Scientist: The target is a SnoaL-like protein from Actinomycetota, possibly a single domain of it: MGDGNVGQEFLATQVQLLEAGDTAGLSQRYAEDAEFVRLDKVVRGRTGIKELFDAYLEQKPNIEQVEAVQITDDTVLYQAREQLDGREVWAVGTLVFVDGQVWRQSVAFIDR

The starting binder is a nanobody, numbered sequentially along its chain rather than by an antibody scheme: EVQLVESGGGLVQAGGSLRLSCVASGIIVSDHLMAWYRQPPGNERDWVATIFQDSTSPADSVKGRFTVSRDNAKNTLYLQMNSLEPEDTATYYCYDLKTKIWGQGTLVTVSS

The two are predicted to dock like this:
């Protein structure tokens, strides 16, 4: 059984950061040259990623359940059921880690 | 209905050991991303360790001292805590990251 996993650490510490609304802390988990890829746009860098999290929290997200998760040494794939601004969505995403930080992430928000 | 019930907390001397248990119902712990968190008196809740499939990940502050494990036959998650220090004093919580259910917590007090 392996010791230490960046994906597990990221997901577990994200619980605390989201509960606190700490978007500065969230953005520091990303590489300086990270790209956050959504269906509607691509955002690069920690400042832009913090703004994405600020906008996300303004939608008063309610993450109801993480329906599926897969974790490798450097990758997380997830599917969660969420409510955003009262709309029911699936959030489906992948995170790729380099040197302990998120280097690339994609997220699709799919209406249900 | 998902329930997580922690036990095994108590008073222990610095340098001592303690094993916490989290008995789960309504889920199969081996199929979930499970974690231990702790909340020191007057502080925010902090991540301690996770377990997912064959992999575990401890927080840096407890690495080498705490070990998370599970017994699938008993549907129970464990936290083995060794070399305890007064700063480990906290209420310890079991958490299922998939269903987002918290246990009630168990208090660990480490005296000097």
């Amino acid at each position: 059984m392996g010791d230490g996993n960046v994906g597990q650490e990221f997901l577990a510490t994200q619980v605390q950061l989201l509960e606190a609304g700490d978007t500065a802390g969230l953005s520091q988990r990303y590489a300086e040259d990270a790209e956050f890829v959504r269906l509607d746009k691509v955002v690069r860098g920690r400042t832009g990623i913090k703004e994405l999290f600020d906008a996300y929290l303004e939608q008063k997200p309610n993450i109801e359940q993480v329906e599926a998760v897969q974790i490798t040494d450097d990758t997380v794939l997830y599917q969660a059921r969420e409510q955003l601004d009262g709309r029911e969505v699936w959030a489906v995403g992948t995170l790729v880690f380099v040197d302990g930080q998120v280097w690339r992430q994609s997220v699709a928000f799919i209406d249900r | 209905e998902v329930q997580l019930v922690e036990s095994g907390g108590g008073l222990v001397q610095a340098g001592g050991s303690l094993r916490l248990s989290c008995v789960a119902s309504g889920i199969i712990v081996s199929d979930h991303l499970m974690a231990w968190y702790r909340q020191p008196p007057g502080n925010e809740r902090d991540w301690v360790a996770t377990i997912f499939q064959d992999s575990t990940s401890p927080a840096d502050s407890v690495k080498g001292r705490f070990t998370v494990s599970r017994d699938n036959a008993k549907n129970t998650l464990y936290l083995q805590m060794n070399s305890l220090e007064p700063e480990d004093t906290a209420t310890y919580y079991c958490y299922d990251l998939k269903t987002k259910i918290w246990g009630q917590g168990t208090l660990v007090t480490v005296s000097s």

Where does it sit?

Colleague: Across a target helix running through Gln8 to Gln16, the loop before it, and strand residues from Ile63 to Ile71. The binder's CDR2 surrounds target Gln8, its framework Tyr37 and Trp47 lie on the helix, and CDR1 and CDR3 reach both helix and strands. All structures and outcomes here are predictions, with no measured affinities behind them.

Scientist: Each round is compared with the reference, the best design so far. Does Phe52Trp/Ser57Thr gain or lose affinity against the start?

Colleague: It gains predicted affinity and becomes the reference. Both mutations are in CDR2. Trp52 covers target Gln8, Val69 and Ile71 as phenylalanine did, with a larger ring. Thr57 keeps serine's hydrogen bond to the target's Asn5 backbone and adds bonds to Gln8, while binder Thr50 loses its own bond to Gln8. Either mutation could be responsible.

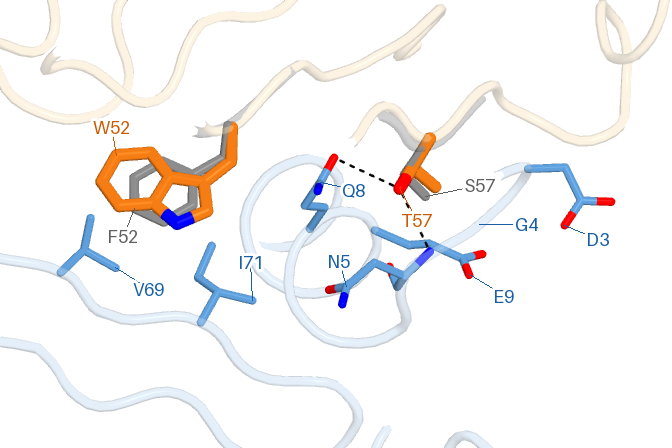
Phe52Trp/Ser57Thr near target Asn5, Gln8, Val69 and Ile71, with old side chains gray, new ones orange and target residues blue. Each close-up shows one of several predicted models, with close polar atoms joined by dashes; the text counts only contacts that most of the models share.

Scientist: Any binding penalty from Leu33Arg/Lys98Arg?

Colleague: Yes, a large predicted penalty, with no reliable pose. In the reference, CDR1's Leu33 rests against target Leu11 and Ile71, and CDR3's Lys98 pairs backbone to backbone with target Val66. A charge on that hydrophobic patch makes Arg33 the likelier culprit.

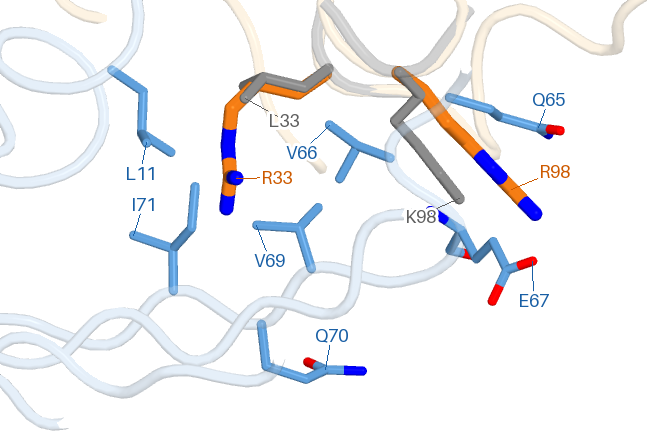
Leu33Arg/Lys98Arg laid onto the reference pose, near target Leu11, Val66 and Ile71.

Scientist: Would Leu33Phe/Leu97Thr disrupt binding?

Colleague: Yes, modelled binding is badly disrupted, and the placement is uncertain. Leu33 and CDR3's Leu97 both touch target Leu11 in the reference. A rigid ring may crowd that spot, while the shorter, more polar threonine may leave it uncovered.

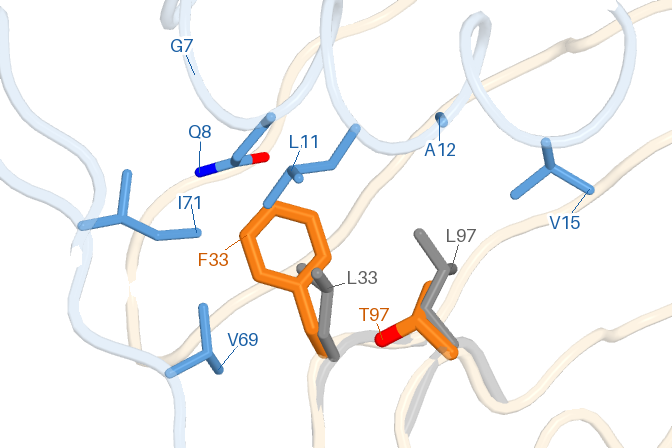
Leu33Phe/Leu97Thr overlaid on the reference pose, by target Leu11, Val15 and Ile71.

Scientist: Is Pro58Trp/Leu97Ile a gain-of-affinity change?

Colleague: No, it sharply reduces predicted affinity, leaving no trustworthy pose. CDR2's Pro58 only grazes target Asp3, whereas Leu97 sits against target Leu11. Isoleucine is just as hydrophobic but branches nearer the backbone, so shape may matter, though the bulky Trp58 could also be at fault.

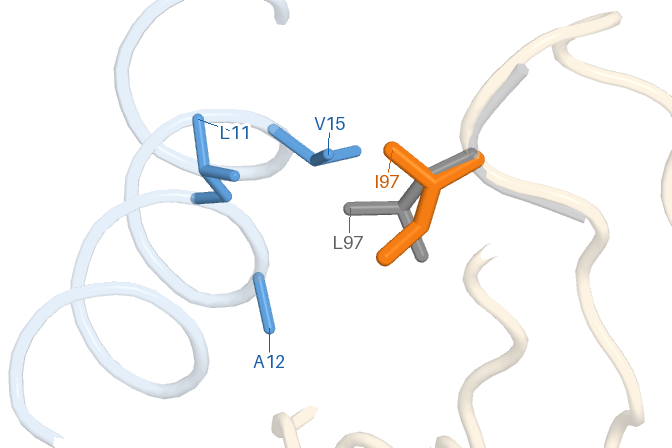
Leu97Ile superposed on the reference pose, beside target Leu11, Ala12 and Val15.

Scientist: How does binding shift, if at all, with Pro58Tyr/Lys98Leu?

Colleague: It hardly shifts in the prediction, so the reference stays. Tyr58 finds no lasting contact, and Thr57 loses its backbone bond to target Gln8. Leu98 keeps the backbone pairing with target Val66 and also touches Val69. That pairing doesn't require lysine, which probably explains the tolerance.

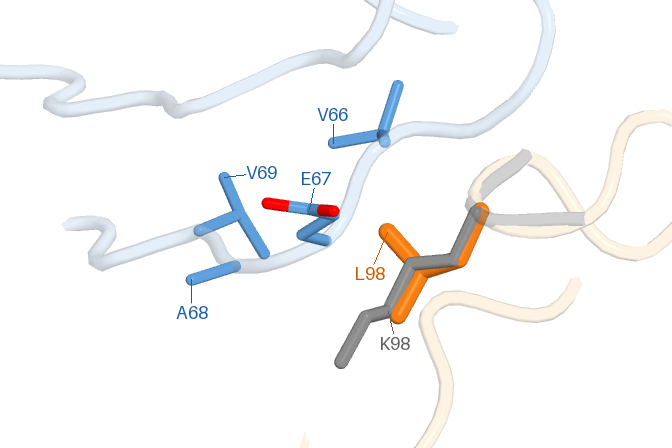
Lys98Leu beside target Val66 and Val69.

Scientist: Does Thr50Ser/Pro58Arg lose or gain affinity?

Colleague: It loses a great deal of predicted affinity. In CDR2, Ser50 hydrogen-bonds to target Gln8 where threonine packed against it, and Arg58 merely brushes target Met1. Thr57 loses its bonds to Gln8, and Leu33 trades target Ile71 for Gln8. The new bond apparently can't compensate for that rearrangement.

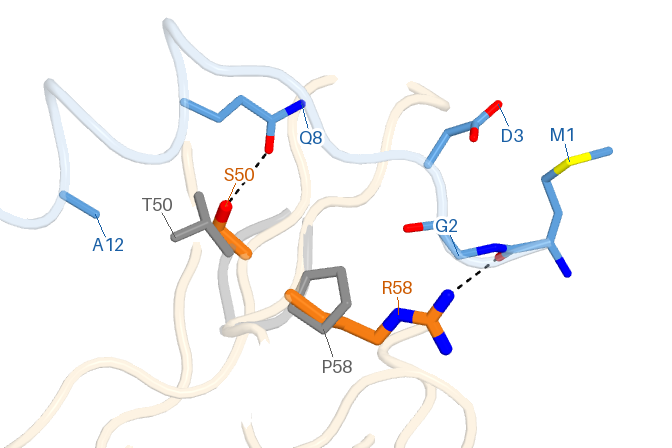
Thr50Ser/Pro58Arg with target Met1, Asp3 and Gln8.

Scientist: Is there a penalty for Leu33Asn/Ile51Ser?

Colleague: Yes, a heavy computed one, and no dependable pose emerges. Asparagine would put a polar amide against target Leu11 and Ile71. CDR2's Ile51 scarcely reaches target Gln8, so any harm from serine there may come through the nanobody's own packing.

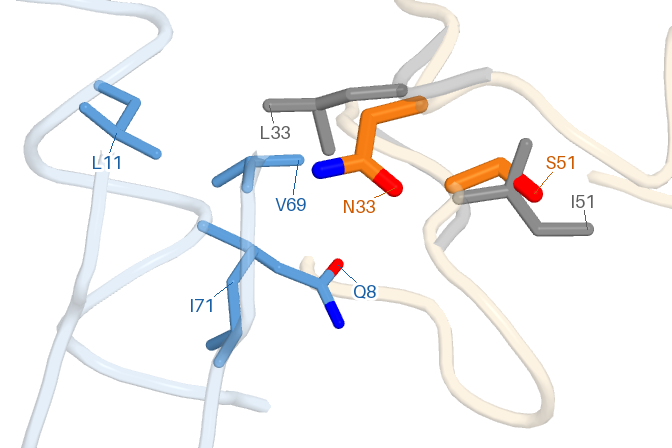
Leu33Asn/Ile51Ser laid onto the reference pose, near target Gln8, Leu11 and Ile71.

Scientist: Would Thr56Arg/Tyr95Asn disrupt binding?

Colleague: Yes, severely in the prediction, with no convincing placement. CDR2's Thr56 only skims target Asp3, Gly4 and Gln8, but CDR3's Tyr95 lays its ring on target Val15. Losing that nonpolar cover is a plausible cause, as is the bulk of Arg56.

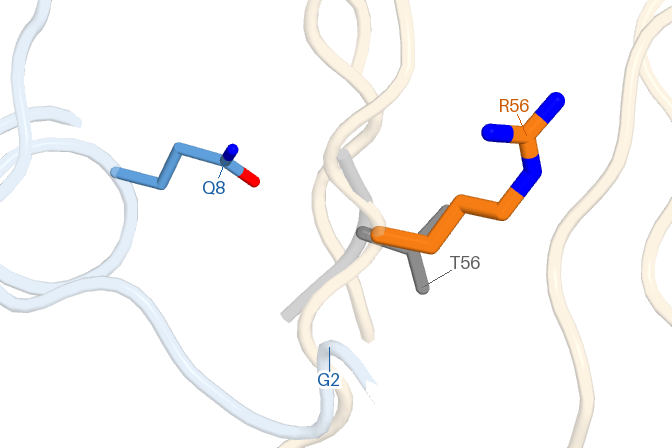
Thr56Arg overlaid on the reference pose, near target Gly2 and Gln8.

Scientist: Does Trp52Tyr/Thr57Val improve affinity?

Colleague: No, predicted affinity is about unchanged, and the reference stands. Tyr52 gives up target Val69 but hydrogen-bonds to Gln70 and the Ile71 backbone. Val57 lacks threonine's hydroxyl and simply packs against target Asn5 and Gln8, while Thr50 regains its bond to Gln8. The gains and losses may cancel.

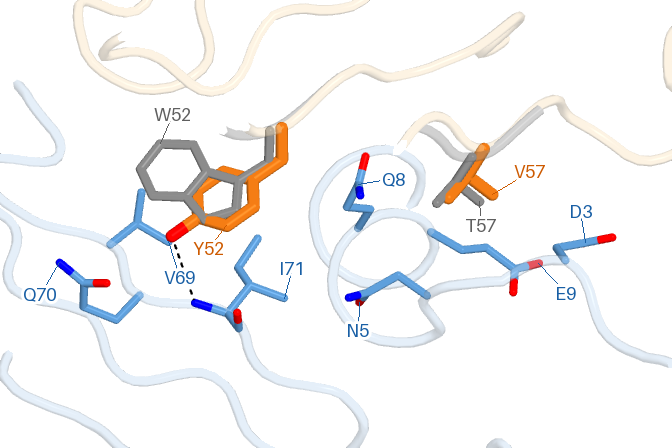
Trp52Tyr/Thr57Val among target Asn5, Gln8, Val69, Gln70 and Ile71.

Scientist: Which way, if any, does binding move with Leu33Phe/Ser55Gly?

Colleague: Far downward in the prediction, and the pose is unresolved. Glycine removes the CDR2 hydroxyl that bonds to target Gln8 and may loosen the loop. Phe33 has now accompanied a steep drop with different partners, which suggests it fits poorly by target Leu11 and Ile71.

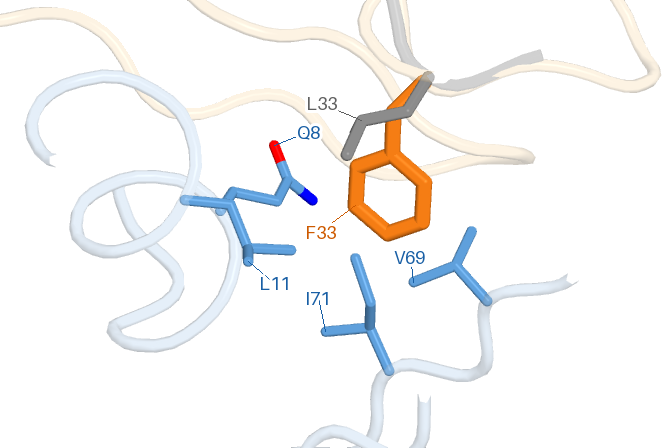
Leu33Phe superposed on the reference pose, by target Leu11, Val69 and Ile71.

Scientist: Does Thr50Val/Tyr95Phe gain or lose affinity?

Colleague: It gains predicted affinity and becomes the new reference. Each mutation removes a hydroxyl but keeps the contact, Val50 with target Gln8 and Phe95 with target Val15. The framework engages the helix more fully: binder Tyr37 reaches Val15, Asp46 bonds to Gln16, and Trp47 bonds to Thr13. Binder Lys100 loses its bond to the target's Ile63 backbone. The less polar surface may seat the helix better.

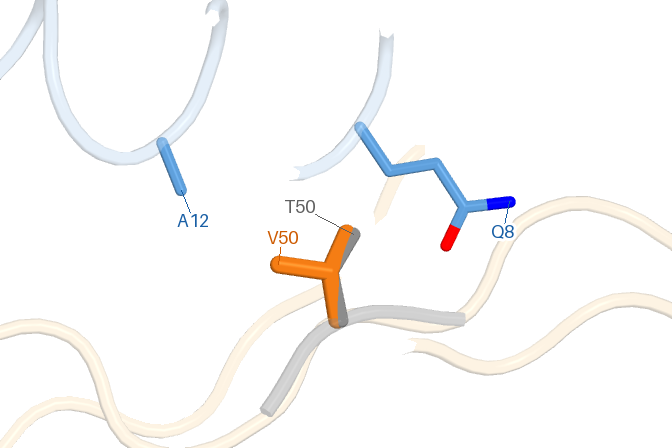
Thr50Val next to target Gln8 and Ala12.

Scientist: Any penalty from Leu97Thr/Lys98His?

Colleague: Yes, a large one is predicted. His98 preserves the contacts with target Val66, but Thr97 hardly touches the target where leucine covered Leu11 and Val15. Tyr37 also loses packing on target Ala12 and Val15, and Leu33 leaves Ile71. That points toward Thr97, despite Lys100 recovering its bond.

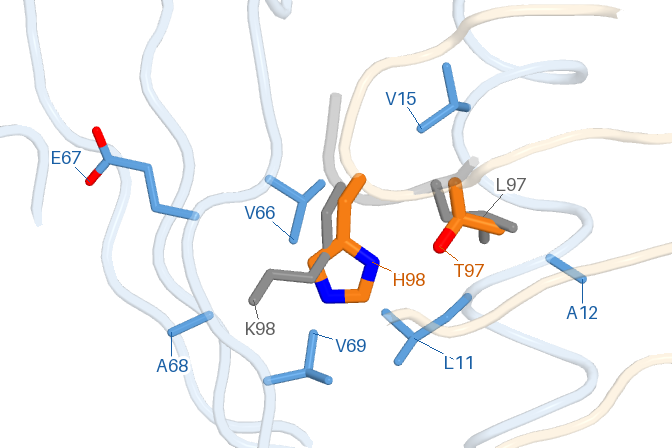
Leu97Thr/Lys98His with target Leu11, Ala12, Val15 and Val66.

Scientist: Would Thr57His/Pro58Ile disturb binding?

Colleague: Yes, modelled binding is much weaker. His57 lies against target Gly4 and Glu9, giving up threonine's bonds to Gln8 and the Asn5 backbone, and Ile58 makes no consistent contact. Valine also lacked those bonds in a variant that held level, so histidine's size may matter more.

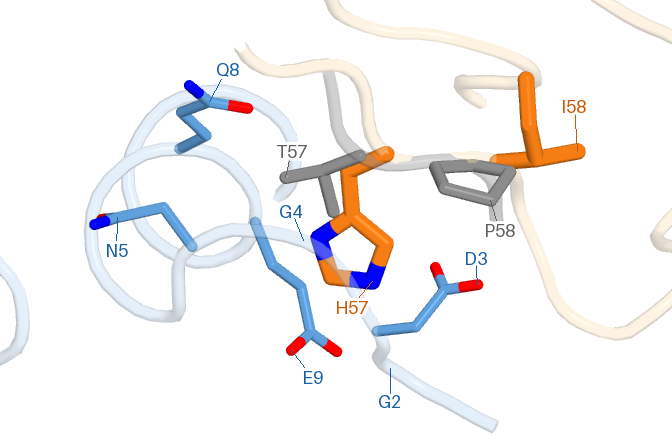
Thr57His/Pro58Ile near target Gly4, Asn5, Gln8 and Glu9.

Scientist: Is Val50Thr/Thr57Ser a gain-of-affinity change?

Colleague: No, it reduces predicted affinity. Both positions revert to their starting residues: Thr50 bonds to target Gln8, and Ser57 doesn't. The added framework contacts with target Thr13, Val15 and Gln16 disappear even though Phe95 remains. So Val50, Thr57 or both appear to contribute.

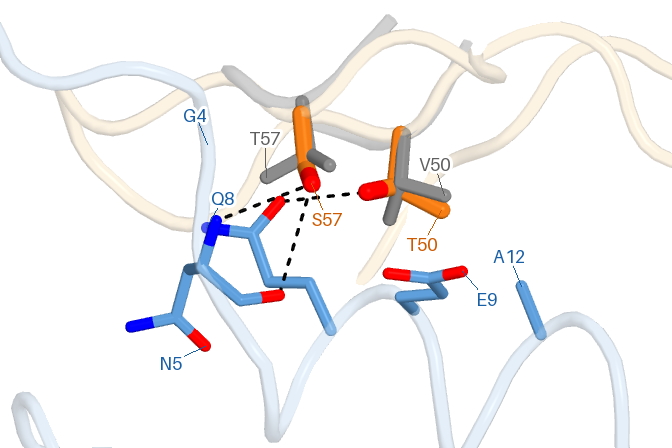
Val50Thr/Thr57Ser around target Gly4, Asn5 and Gln8.

Scientist: How does binding shift with Leu33Ile/Leu97Val, if it does?

Colleague: Steeply downward in the prediction, without a credible pose. In the reference, Leu33 meets target Ile71, and Leu97 spans Leu11 and Val15. Both replacements are hydrophobic but branch close to the backbone, and valine is shorter. At one position or both, hydrophobicity alone seems insufficient.

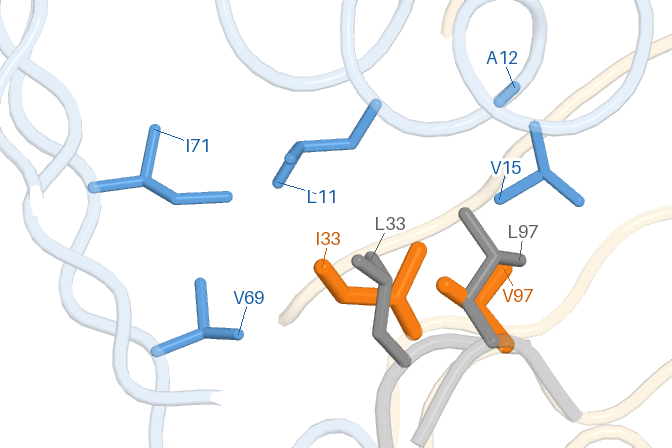
Leu33Ile/Leu97Val laid onto the reference pose, near target Leu11, Val15 and Ile71.

Scientist: Does Ile51Thr/Thr57Gln lose or gain affinity?

Colleague: It loses predicted affinity by a wide margin. Thr51 stays as peripheral as isoleucine was. The longer Gln57 bonds to the target's Gly4 and Asn5 backbone and touches Glu9, but abandons Gln8. Tyr37 loses target Gln16, and Lys98's packing moves from Val66 to Val69. Leaving Gln8 may be costly, though Thr51 could also unsettle the fold.

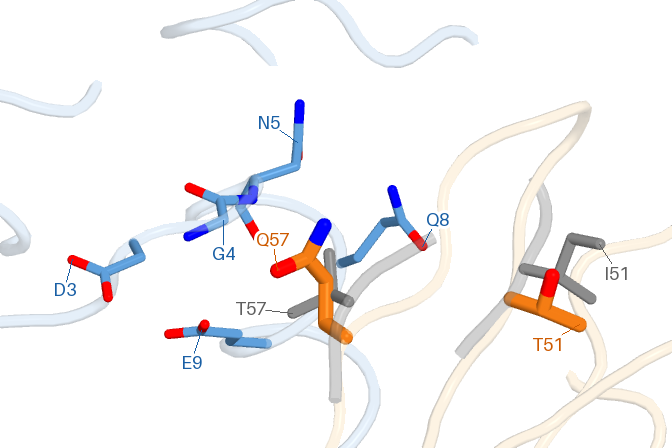
Ile51Thr/Thr57Gln by target Gly4, Asn5, Gln8 and Glu9.

Scientist: Does Thr57Ile/Lys98Asn carry a penalty?

Colleague: Yes, a clear predicted penalty. Ile57 packs against target Asn5, Gln8 and Glu9 without threonine's hydrogen bonds. Asn98 keeps the backbone pairing with target Val66 but exchanges packing for another bond to that backbone. Extra bulk at 57 or lost packing at 98 could explain it.

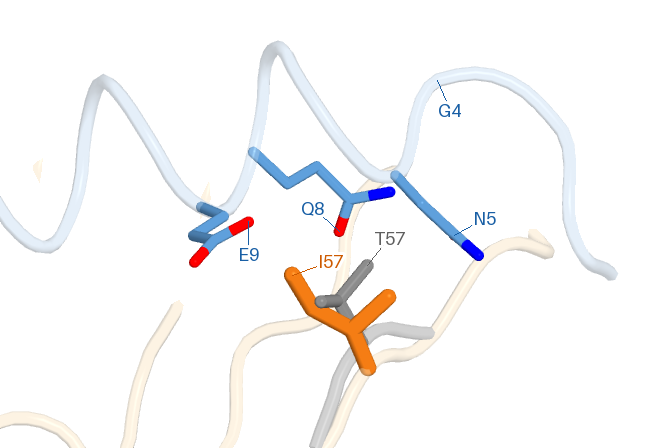
Thr57Ile beside target Gly4, Asn5, Gln8 and Glu9.

Scientist: Would Leu33Tyr/Thr56Ile disrupt binding?

Colleague: Yes, predicted binding is greatly disrupted, and no pose can be trusted. Thr56 only brushes target Gly4 and Gln8, while tyrosine would place a large ring by target Ile71. The other replacements of Leu33 make Tyr33 the stronger suspect, though none was tested alone.

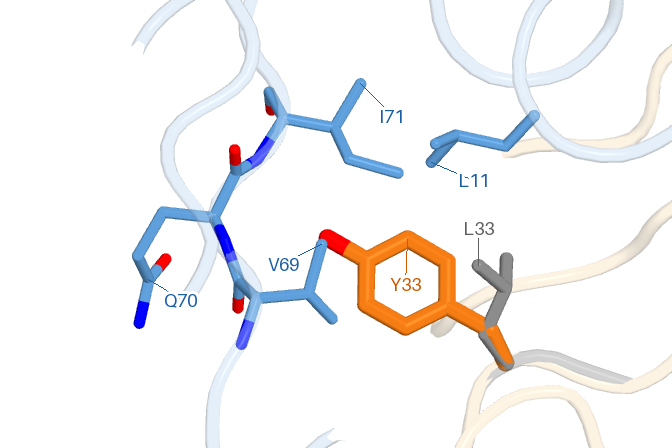
Leu33Tyr overlaid on the reference pose, near target Leu11, Val69 and Ile71.

Scientist: Which design is best overall?

Colleague: The one carrying Thr50Val/Phe52Trp/Ser57Thr/Tyr95Phe: EVQLVESGGGLVQAGGSLRLSCVASGIIVSDHLMAWYRQPPGNERDWVAVIWQDSTTPADSVKGRFTVSRDNAKNTLYLQMNSLEPEDTATYYCFDLKTKIWGQGTLVTVSS

It is predicted to bind far better than the start, with a confidently modelled interface that also includes a salt bridge from binder Lys63 to target Asp3.

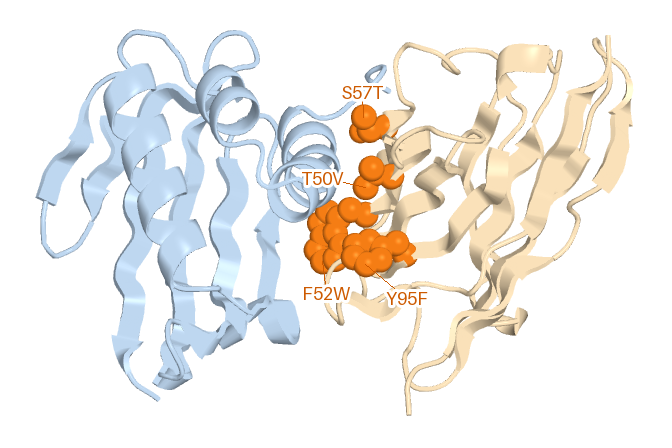
The whole final complex, with the target pale blue, the binder pale orange and side chains that differ from the start as orange spheres.

Scientist: So what does this target want from a binder?

Colleague: The predictions favor closely fitted nonpolar side chains on its hydrophobic patch: binder Leu33 at target Ile71, Leu97 across Leu11 and Val15, and Phe95 on Val15. Position 52 suits an aromatic ring reaching Ile71, with tryptophan retained and tyrosine a possible alternative.

Around target Gln8, they favor compact residues, with Val50 packing and Ser55 and Thr57 supplying hydrogen bonds. Framework Tyr37, Asp46 and Trp47 hold the helix further along. Position 98 should keep its backbone pairing with target Val66, with lysine or leucine packing alongside.

They argue against replacing Leu33 or Leu97, even with similar residues, against larger side chains at 57, and against a small polar residue at 95. Changes at 51, 56 and 58 brought no predicted gain. Since mutations always came in pairs, these preferences are inferences, but overall the predictions favor a snug fit over simply adding hydrogen bonds.